Student: The target is a DUF2441 domain-containing protein from Enterobacterales: MNGGDDNGEGKALLIGLVFELVRRSHFPEKPSRYQSLFACEQLNEVKQFRALLAKERGDENILTAPIYEVLSWEPVHRGDMNLLNGNCPVLELYHRAHLYWSGEPAPVKKGKEEEKPFWELLIPLPVVFGHRVPEPMEPSSA

The starting design is a 66-residue minibinder: MKYTYEELKAMDKAERQRALAELREEARENGGFILFKDEEQAERVIDAANAFLDGEDIEILFNLRR

Predicted structure:
């Protein structure tokens, strides 16, 4: 794997660039990830993402980060976030970009057939925001 | 949606604010869910999105989670 100086920002930039180049070349009707809000289709999905982010960063304050509803006039794109992993050769990343813009899920790896897509929505401007999602003060109540 | 972007742009400011209130009520039926880092980020992004609807020339990168 890579040495210890890389914090992953270079991979995020590479993924973004390759995905935008593929979008512009083959899927020009889809919204750009650089000009779109990231959203989840369902509330449970965004809560799962928030929990995952808190774990990855070791920061429990993220668990209280606010969630808002949003609406868009323009067509949105639904893509599998599992394809956004750049730990792969560039040609594979290019293939993943095509899958992403096609709305295809990441291929199921051998021995991991229980893995499921993790869908995101790209929501371009213009948008309107709804209310902040109310959340319970006592999480054990469900 | 009840109003298109072009219709909102053609309205005067007062009528547009009323129309935006109607569209915000609709958002629960046709939307998604966005996670912000904190309320400060949420306020900035929402203000920018509303300014865009008011016809201001702004360009915003909404790459907040990537």
């Amino acid at each position: 794997m890579n040495g210890g100086d890389d914090n992953g920002e270079g991979k995020a930039l590479l993924i973004g660039l390759v995905f935008e180049l593929v979008r512009r070349s083959h899927f020009p009707e889809k919204p750009s990830r650089y000009q779109s809000l990231f959203a989840c289709e369902q509330l449970n999905e965004v809560k799962q993402f928030r929990a995952l982010l808190a774990k990855e960063r070791g920061d429990e304050n993220i668990l209280t980060a606010p969630i808002y509803e949003v609406l868009s006039w323009e067509p949105v794109h639904r893509g599998d976030m599992n394809l956004l992993n750049g730990n792969c050769p560039v040609l594979e990343l290019y293939h993943r970009a095509h899958l992403y813009w096609s709305g295809e899920p990441a291929p199921v790896k051998k021995g991991k057939e229980e893995e499921k897509p993790f869908w995101e929505l790209l929501i371009p401007l213009p948008v309107v925001f709804g209310h902040r999602v109310p959340e319970p003060m006592e999480p054990s109540s469900a | 949606m009840k109003y298109t972007y072009e219709e909102l742009k053609a309205m005067d400011k007062a009528e547009r604010q009323r129309a935006l209130a109607e569209l915000r009520e609709e958002a629960r039926e046709n939307g998604g869910f966005i996670l912000f880092k904190d309320e400060e980020q949420a306020e900035r992004v929402i203000d920018a999105a509303n300014a865009f609807l008011d016809g201001e020339d702004i360009e915003i990168l909404f790459n907040l989670r990537r």

How does it sit?

Tutor: Every structure and outcome here is computed, and none is measured. The binder's strand, Gly32 to Leu35, forms backbone hydrogen bonds with target Cys40, Tyr68 and Val70. Its third helix covers target Tyr68 and Phe129, while its N-terminal region and second helix gather around target Leu71 and Trp73.

Student: The first round changes the binder by Gln17Lys. What happens?

Tutor: Gln17, in the second helix, has no lasting contact with the target. Predicted binding is unchanged, so the starting design remains the incumbent. Lysine finds no partner either, which probably explains why the added charge matters little.

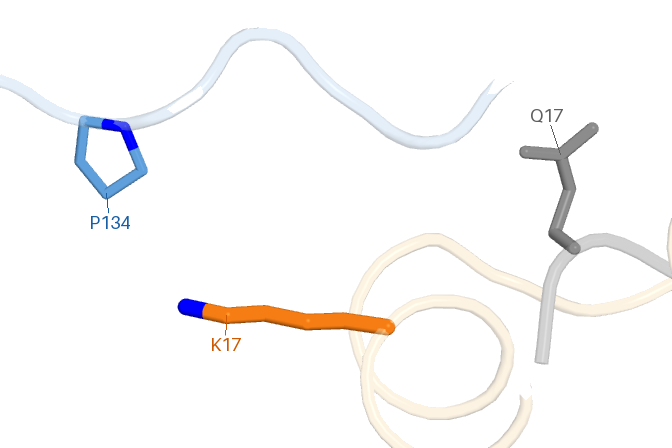
Gln17Lys overlaid near target Pro134, with the old side chain gray, the new one orange and target residues blue. In every panel, a dashed line is a polar contact in that particular model; the text follows the consensus of the predictions, so the two can differ.

Student: What about Glu39Asp, in the third helix?

Tutor: Glu39 lies against target Pro66, hydrogen-bonds to target Tyr68 and forms a salt bridge with target Arg132. Predicted binding holds level, and glutamate stays. The shorter aspartate keeps only the salt bridge, suggesting that the other contacts are dispensable.

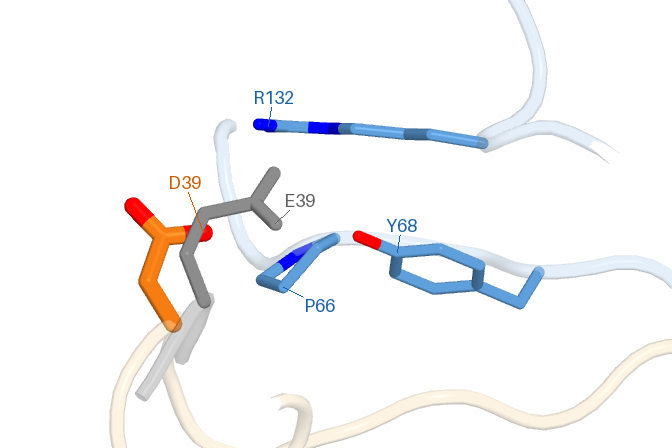
Glu39Asp with target Pro66, Tyr68 and Arg132.

Student: And Ile34Ser, in the strand?

Tutor: Ile34 touches target Leu37, Ala39, Val70 and Phe129, and pairs its backbone with target Tyr68. The replacement reduces predicted binding and is dropped. No reliable pose emerges, but a hydroxyl plausibly suits these nonpolar surroundings poorly.

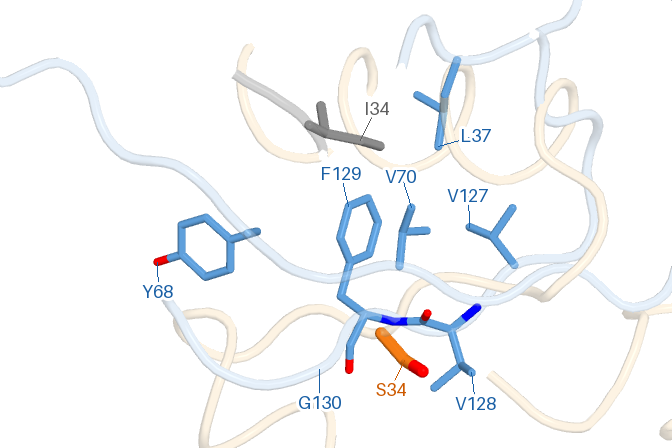
Ile34Ser laid onto the earlier pose, near target Leu37, Tyr68, Val70 and Phe129.

Student: What does Glu59Leu do?

Tutor: Glu59, in the C-terminal loop, makes no consistent target contact. Predicted binding is sharply reduced, so glutamate is retained. The variant cannot be placed with confidence, and contacts offer no explanation. Perhaps the charge helps the binder keep its own shape.

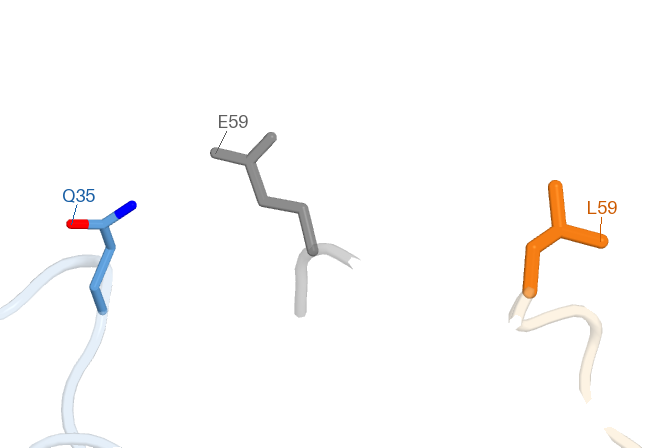
Glu59Leu laid onto the earlier pose, near target Gln35.

Student: How does Asn30Ile fare?

Tutor: Asn30, in the second helix, only grazes target Val70 and Leu71. Predicted binding improves, and this becomes the incumbent. Isoleucine rests against target Leu71, probably giving that hydrophobic side chain a better partner than a polar amide.

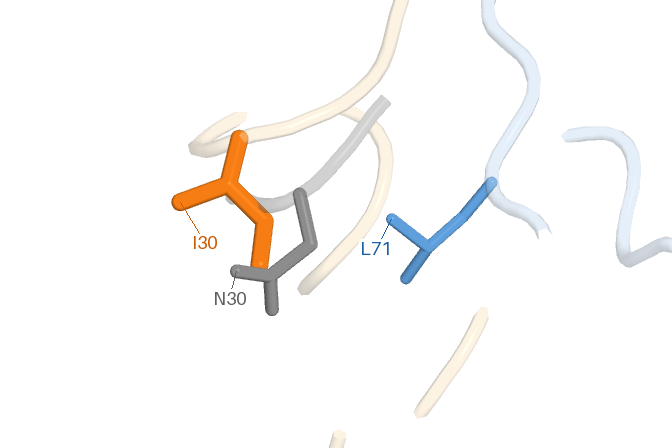
Asn30Ile with target Leu71.

Student: What comes of Ile34Ala on that background?

Tutor: Ile34 still meets target Leu37, Ala39, Val70 and Phe129. Alanine improves predicted binding and is carried forward. It loses those side-chain contacts but keeps the backbone bond to target Tyr68, while binder Phe36 gains target Leu37 and binder Ile60 gains target Leu125. A small nonpolar group may let the neighbors settle without burying a hydroxyl, as serine would, although serine was tried on an earlier background.

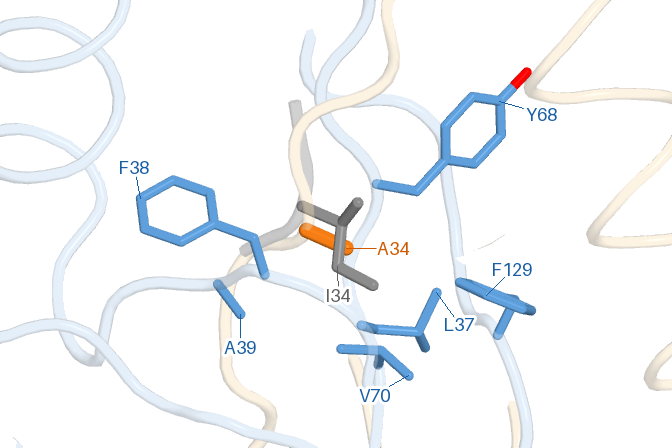
Ile34Ala with target Leu37, Ala39, Tyr68, Val70 and Phe129.

Student: And Tyr5Leu, in the first helix?

Tutor: Tyr5 leans on target Trp73 and Pro126. This round gives improved predicted binding, so Leu5 joins Ile30 and Ala34 in the incumbent. Leucine touches the same pair and may fit them more comfortably. Elsewhere, binder Ala27 shifts from target Leu71 to target Val70, which binder Ala34 now reaches too.

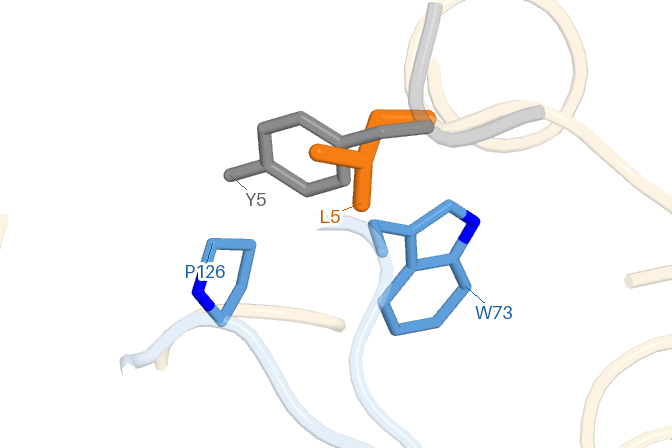
Tyr5Leu with target Trp73 and Pro126.

Student: What happens with Ala27Asp?

Tutor: Ala27, in the second helix, sits against target Val70. Predicted binding falls steeply, and alanine stays. Aspartate holds no stable contact, and binder Leu5 loses target Trp73. A charge beside a nonpolar surface probably forces the helices to shift.

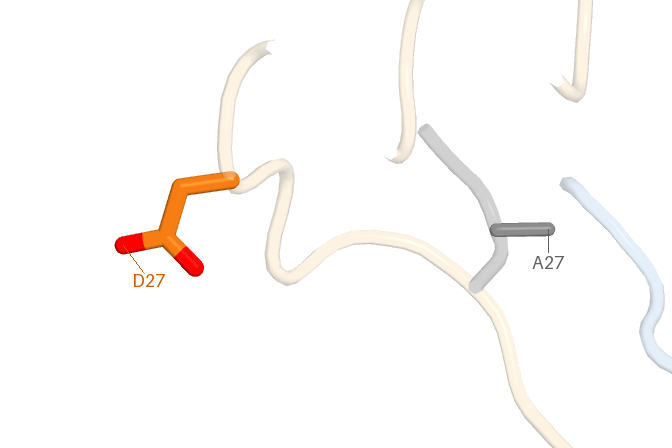
Ala27Asp, with the old binder laid onto the new pose.

Student: How about Tyr3Phe?

Tutor: Tyr3, in the N-terminal loop, hydrogen-bonds to target Trp73 through its backbone. Removing the hydroxyl reduces predicted binding, so tyrosine remains. The backbone bond survives, but binder Ala27 and Ala34 lose target Val70, hinting at an indirect effect on how the binder sits.

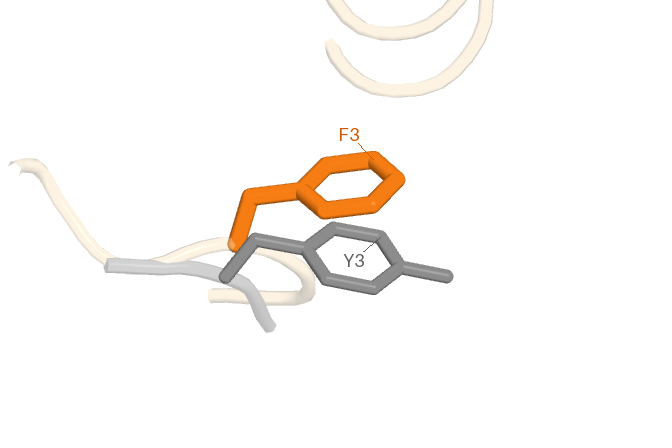
Close-up of Tyr3Phe.

Student: And Phe62Tyr, in the C-terminal loop?

Tutor: Phe62 pairs its backbone with target Tyr34 and touches target Gln35 and Leu125. Predicted binding is about the same, and the incumbent stands. Tyrosine merely brushes target Tyr34, but binder Leu64 picks up target Ser36 and Leu125, possibly compensating.

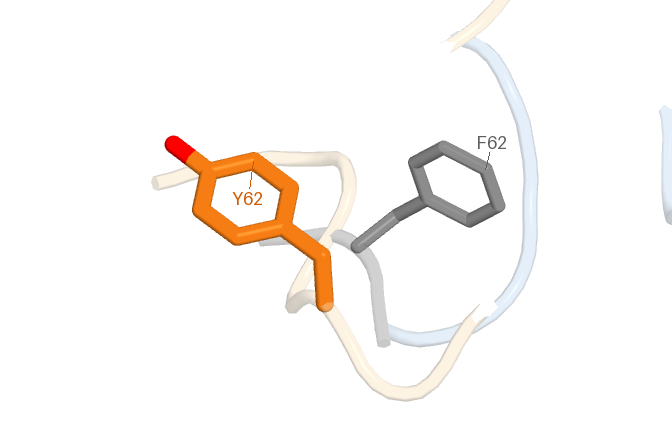
Phe62Tyr, with the old binder laid onto the new pose.

Student: What does Glu25Ile bring?

Tutor: Glu25, in the second helix, just skims target His131. The result is reduced predicted binding, and the replacement is discarded. Isoleucine finds no lasting partner, so it may simply leave a hydrophobic group exposed to water.

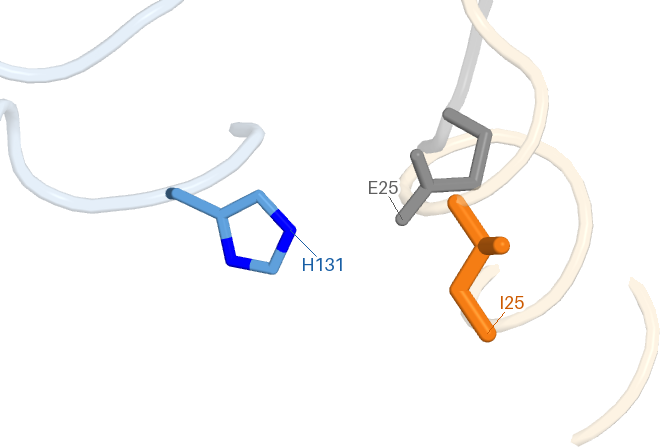
Glu25Ile with target His131.

Student: What about Leu5Ile?

Tutor: Leu5 lies against target Trp73 and Pro126. With its isomer, predicted binding is reduced, so leucine stays. Both contacts persist, but binder Met1 loses target Ser72, and binder Ala27 and Ala34 lose target Val70. Branching next to the backbone may suit this helix less well.

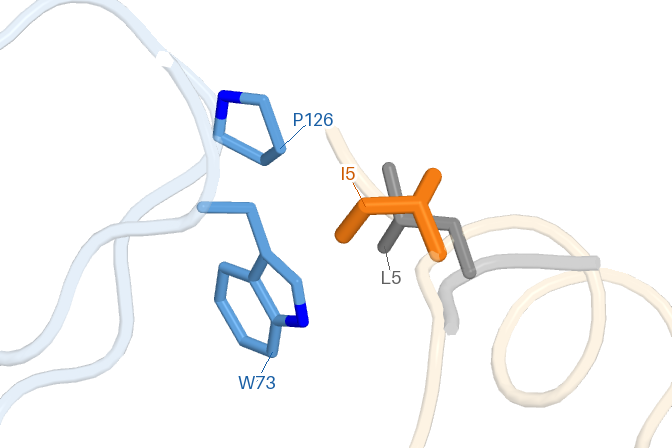
Leu5Ile with target Trp73 and Pro126.

Student: How does Ala34Val turn out?

Tutor: Ala34 touches target Val70 and pairs with the backbone of target Tyr68. Predicted binding declines, and alanine is kept. Valine adds contacts with target Ala39 and Phe129, yet binder Leu35 loses its backbone bond to target Phe38. Like isoleucine, it may be bulky enough to hinder close strand pairing.

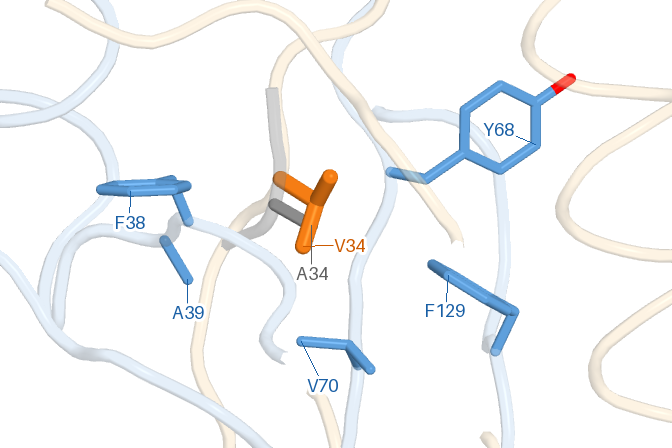
Ala34Val with target Phe38, Ala39, Tyr68, Val70 and Phe129.

Student: And Asn63Ser?

Tutor: Asn63, in the C-terminal loop, rests on target Tyr34. Predicted binding is greatly reduced, so asparagine remains. Serine instead hydrogen-bonds to the backbone of target Phe38, while binder Glu26 and Ala27 lose target Leu71 and Val70, respectively. The new bond may come at the cost of a wider rearrangement.

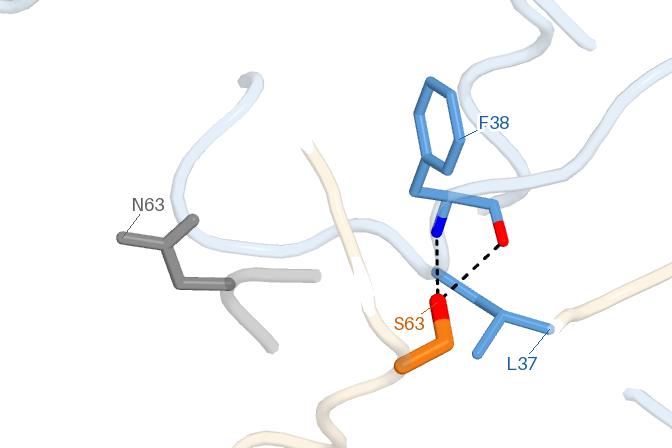
Asn63Ser overlaid near target Leu37 and Phe38.

Student: What follows from Glu26Tyr?

Tutor: Glu26, in the second helix, lies along target Leu71. There is a large reduction in predicted binding, and the incumbent holds. Tyrosine hardly reaches that leucine, and binder Leu23 loses target Val128. The ring may be too bulky to lie where glutamate's flexible chain does.

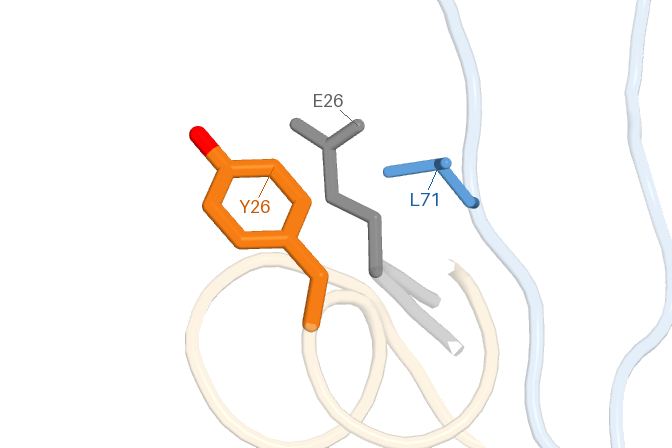
Glu26Tyr with target Leu71.

Student: What does Glu39Asp do in the present incumbent?

Tutor: Here Glu39 touches target Pro66 and forms its salt bridge with target Arg132. Predicted binding is again unchanged, and glutamate stays. Aspartate preserves the bridge, so side-chain length seems to matter little while that pairing survives.

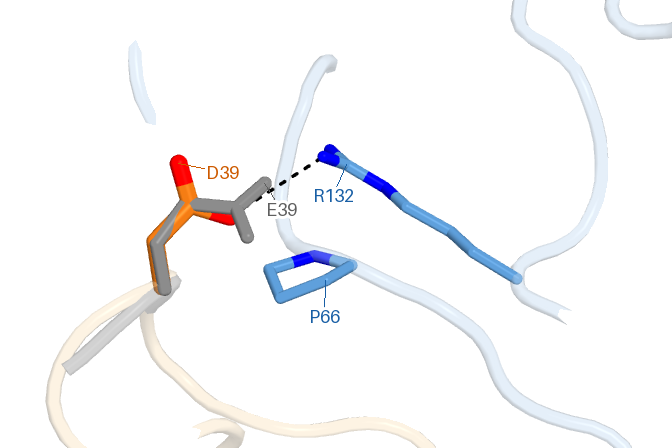
Glu39Asp with target Pro66 and Arg132.

Student: And Leu5Pro?

Tutor: Leu5 contacts target Trp73 and Pro126. Proline reduces predicted binding and is not adopted. It touches both, but binder Met1, Ala27 and Ala34 lose the same contacts as with isoleucine. Since every residue tried here reaches that pair, leucine's advantage probably lies in how its shape positions the helix.

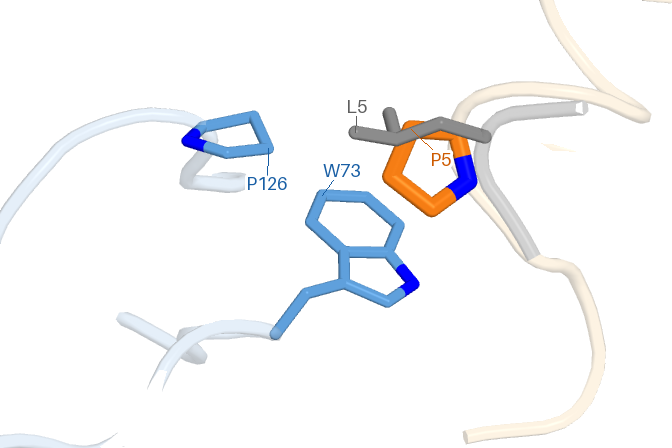
Leu5Pro with target Trp73 and Pro126.

Student: Which design comes out best overall?

Tutor: Asn30Ile/Ile34Ala/Tyr5Leu, whose predicted binding is greatly improved over the start and whose interface is modelled with confidence.

Its sequence is: MKYTLEELKAMDKAERQRALAELREEAREIGGFALFKDEEQAERVIDAANAFLDGEDIEILFNLRR

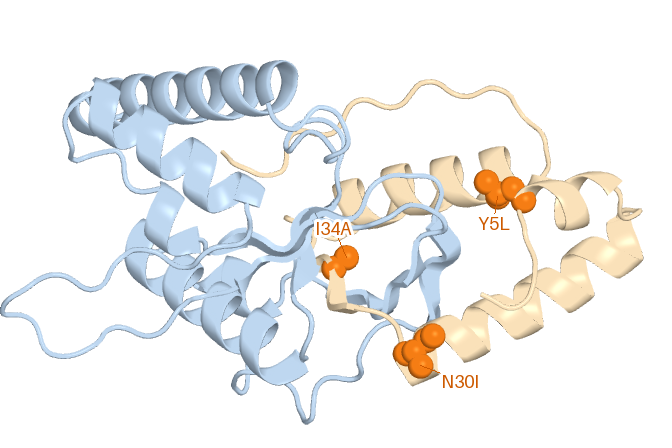
The final complex, with the target pale blue, the binder pale orange and the Asn30Ile/Ile34Ala/Tyr5Leu side chains as orange spheres.

Student: So what does this target want from a binder?

Tutor: The predictions favor backbone pairing from binder positions 32 to 36 with target Phe38, Cys40, Pro66, Tyr68 and Val70. Large hydrophobic residues surround that pairing: binder Phe33 and Leu35 near target Val46, and binder Phe36 and Ile46 over target Tyr68 and Phe129. None of these four is varied, so their importance is inferred from contacts. Binder position 34 does best small and nonpolar, with alanine ahead of residues that touch more.

On the binder's helices, the predictions favor leucine at 5 against target Trp73 and Pro126, isoleucine at 30 against target Leu71, and alanine at 27 against target Val70. Either acidic residue serves at 39, opposite target Arg132.

In the binder, they argue against aspartate at 27, serine or branched residues at 34, tyrosine at 26, and isoleucine or proline at 5. They also favor keeping Tyr3 and Asn63, and leaving Glu25 and Glu59 charged rather than hydrophobic, even though those two have little or no contact with the target.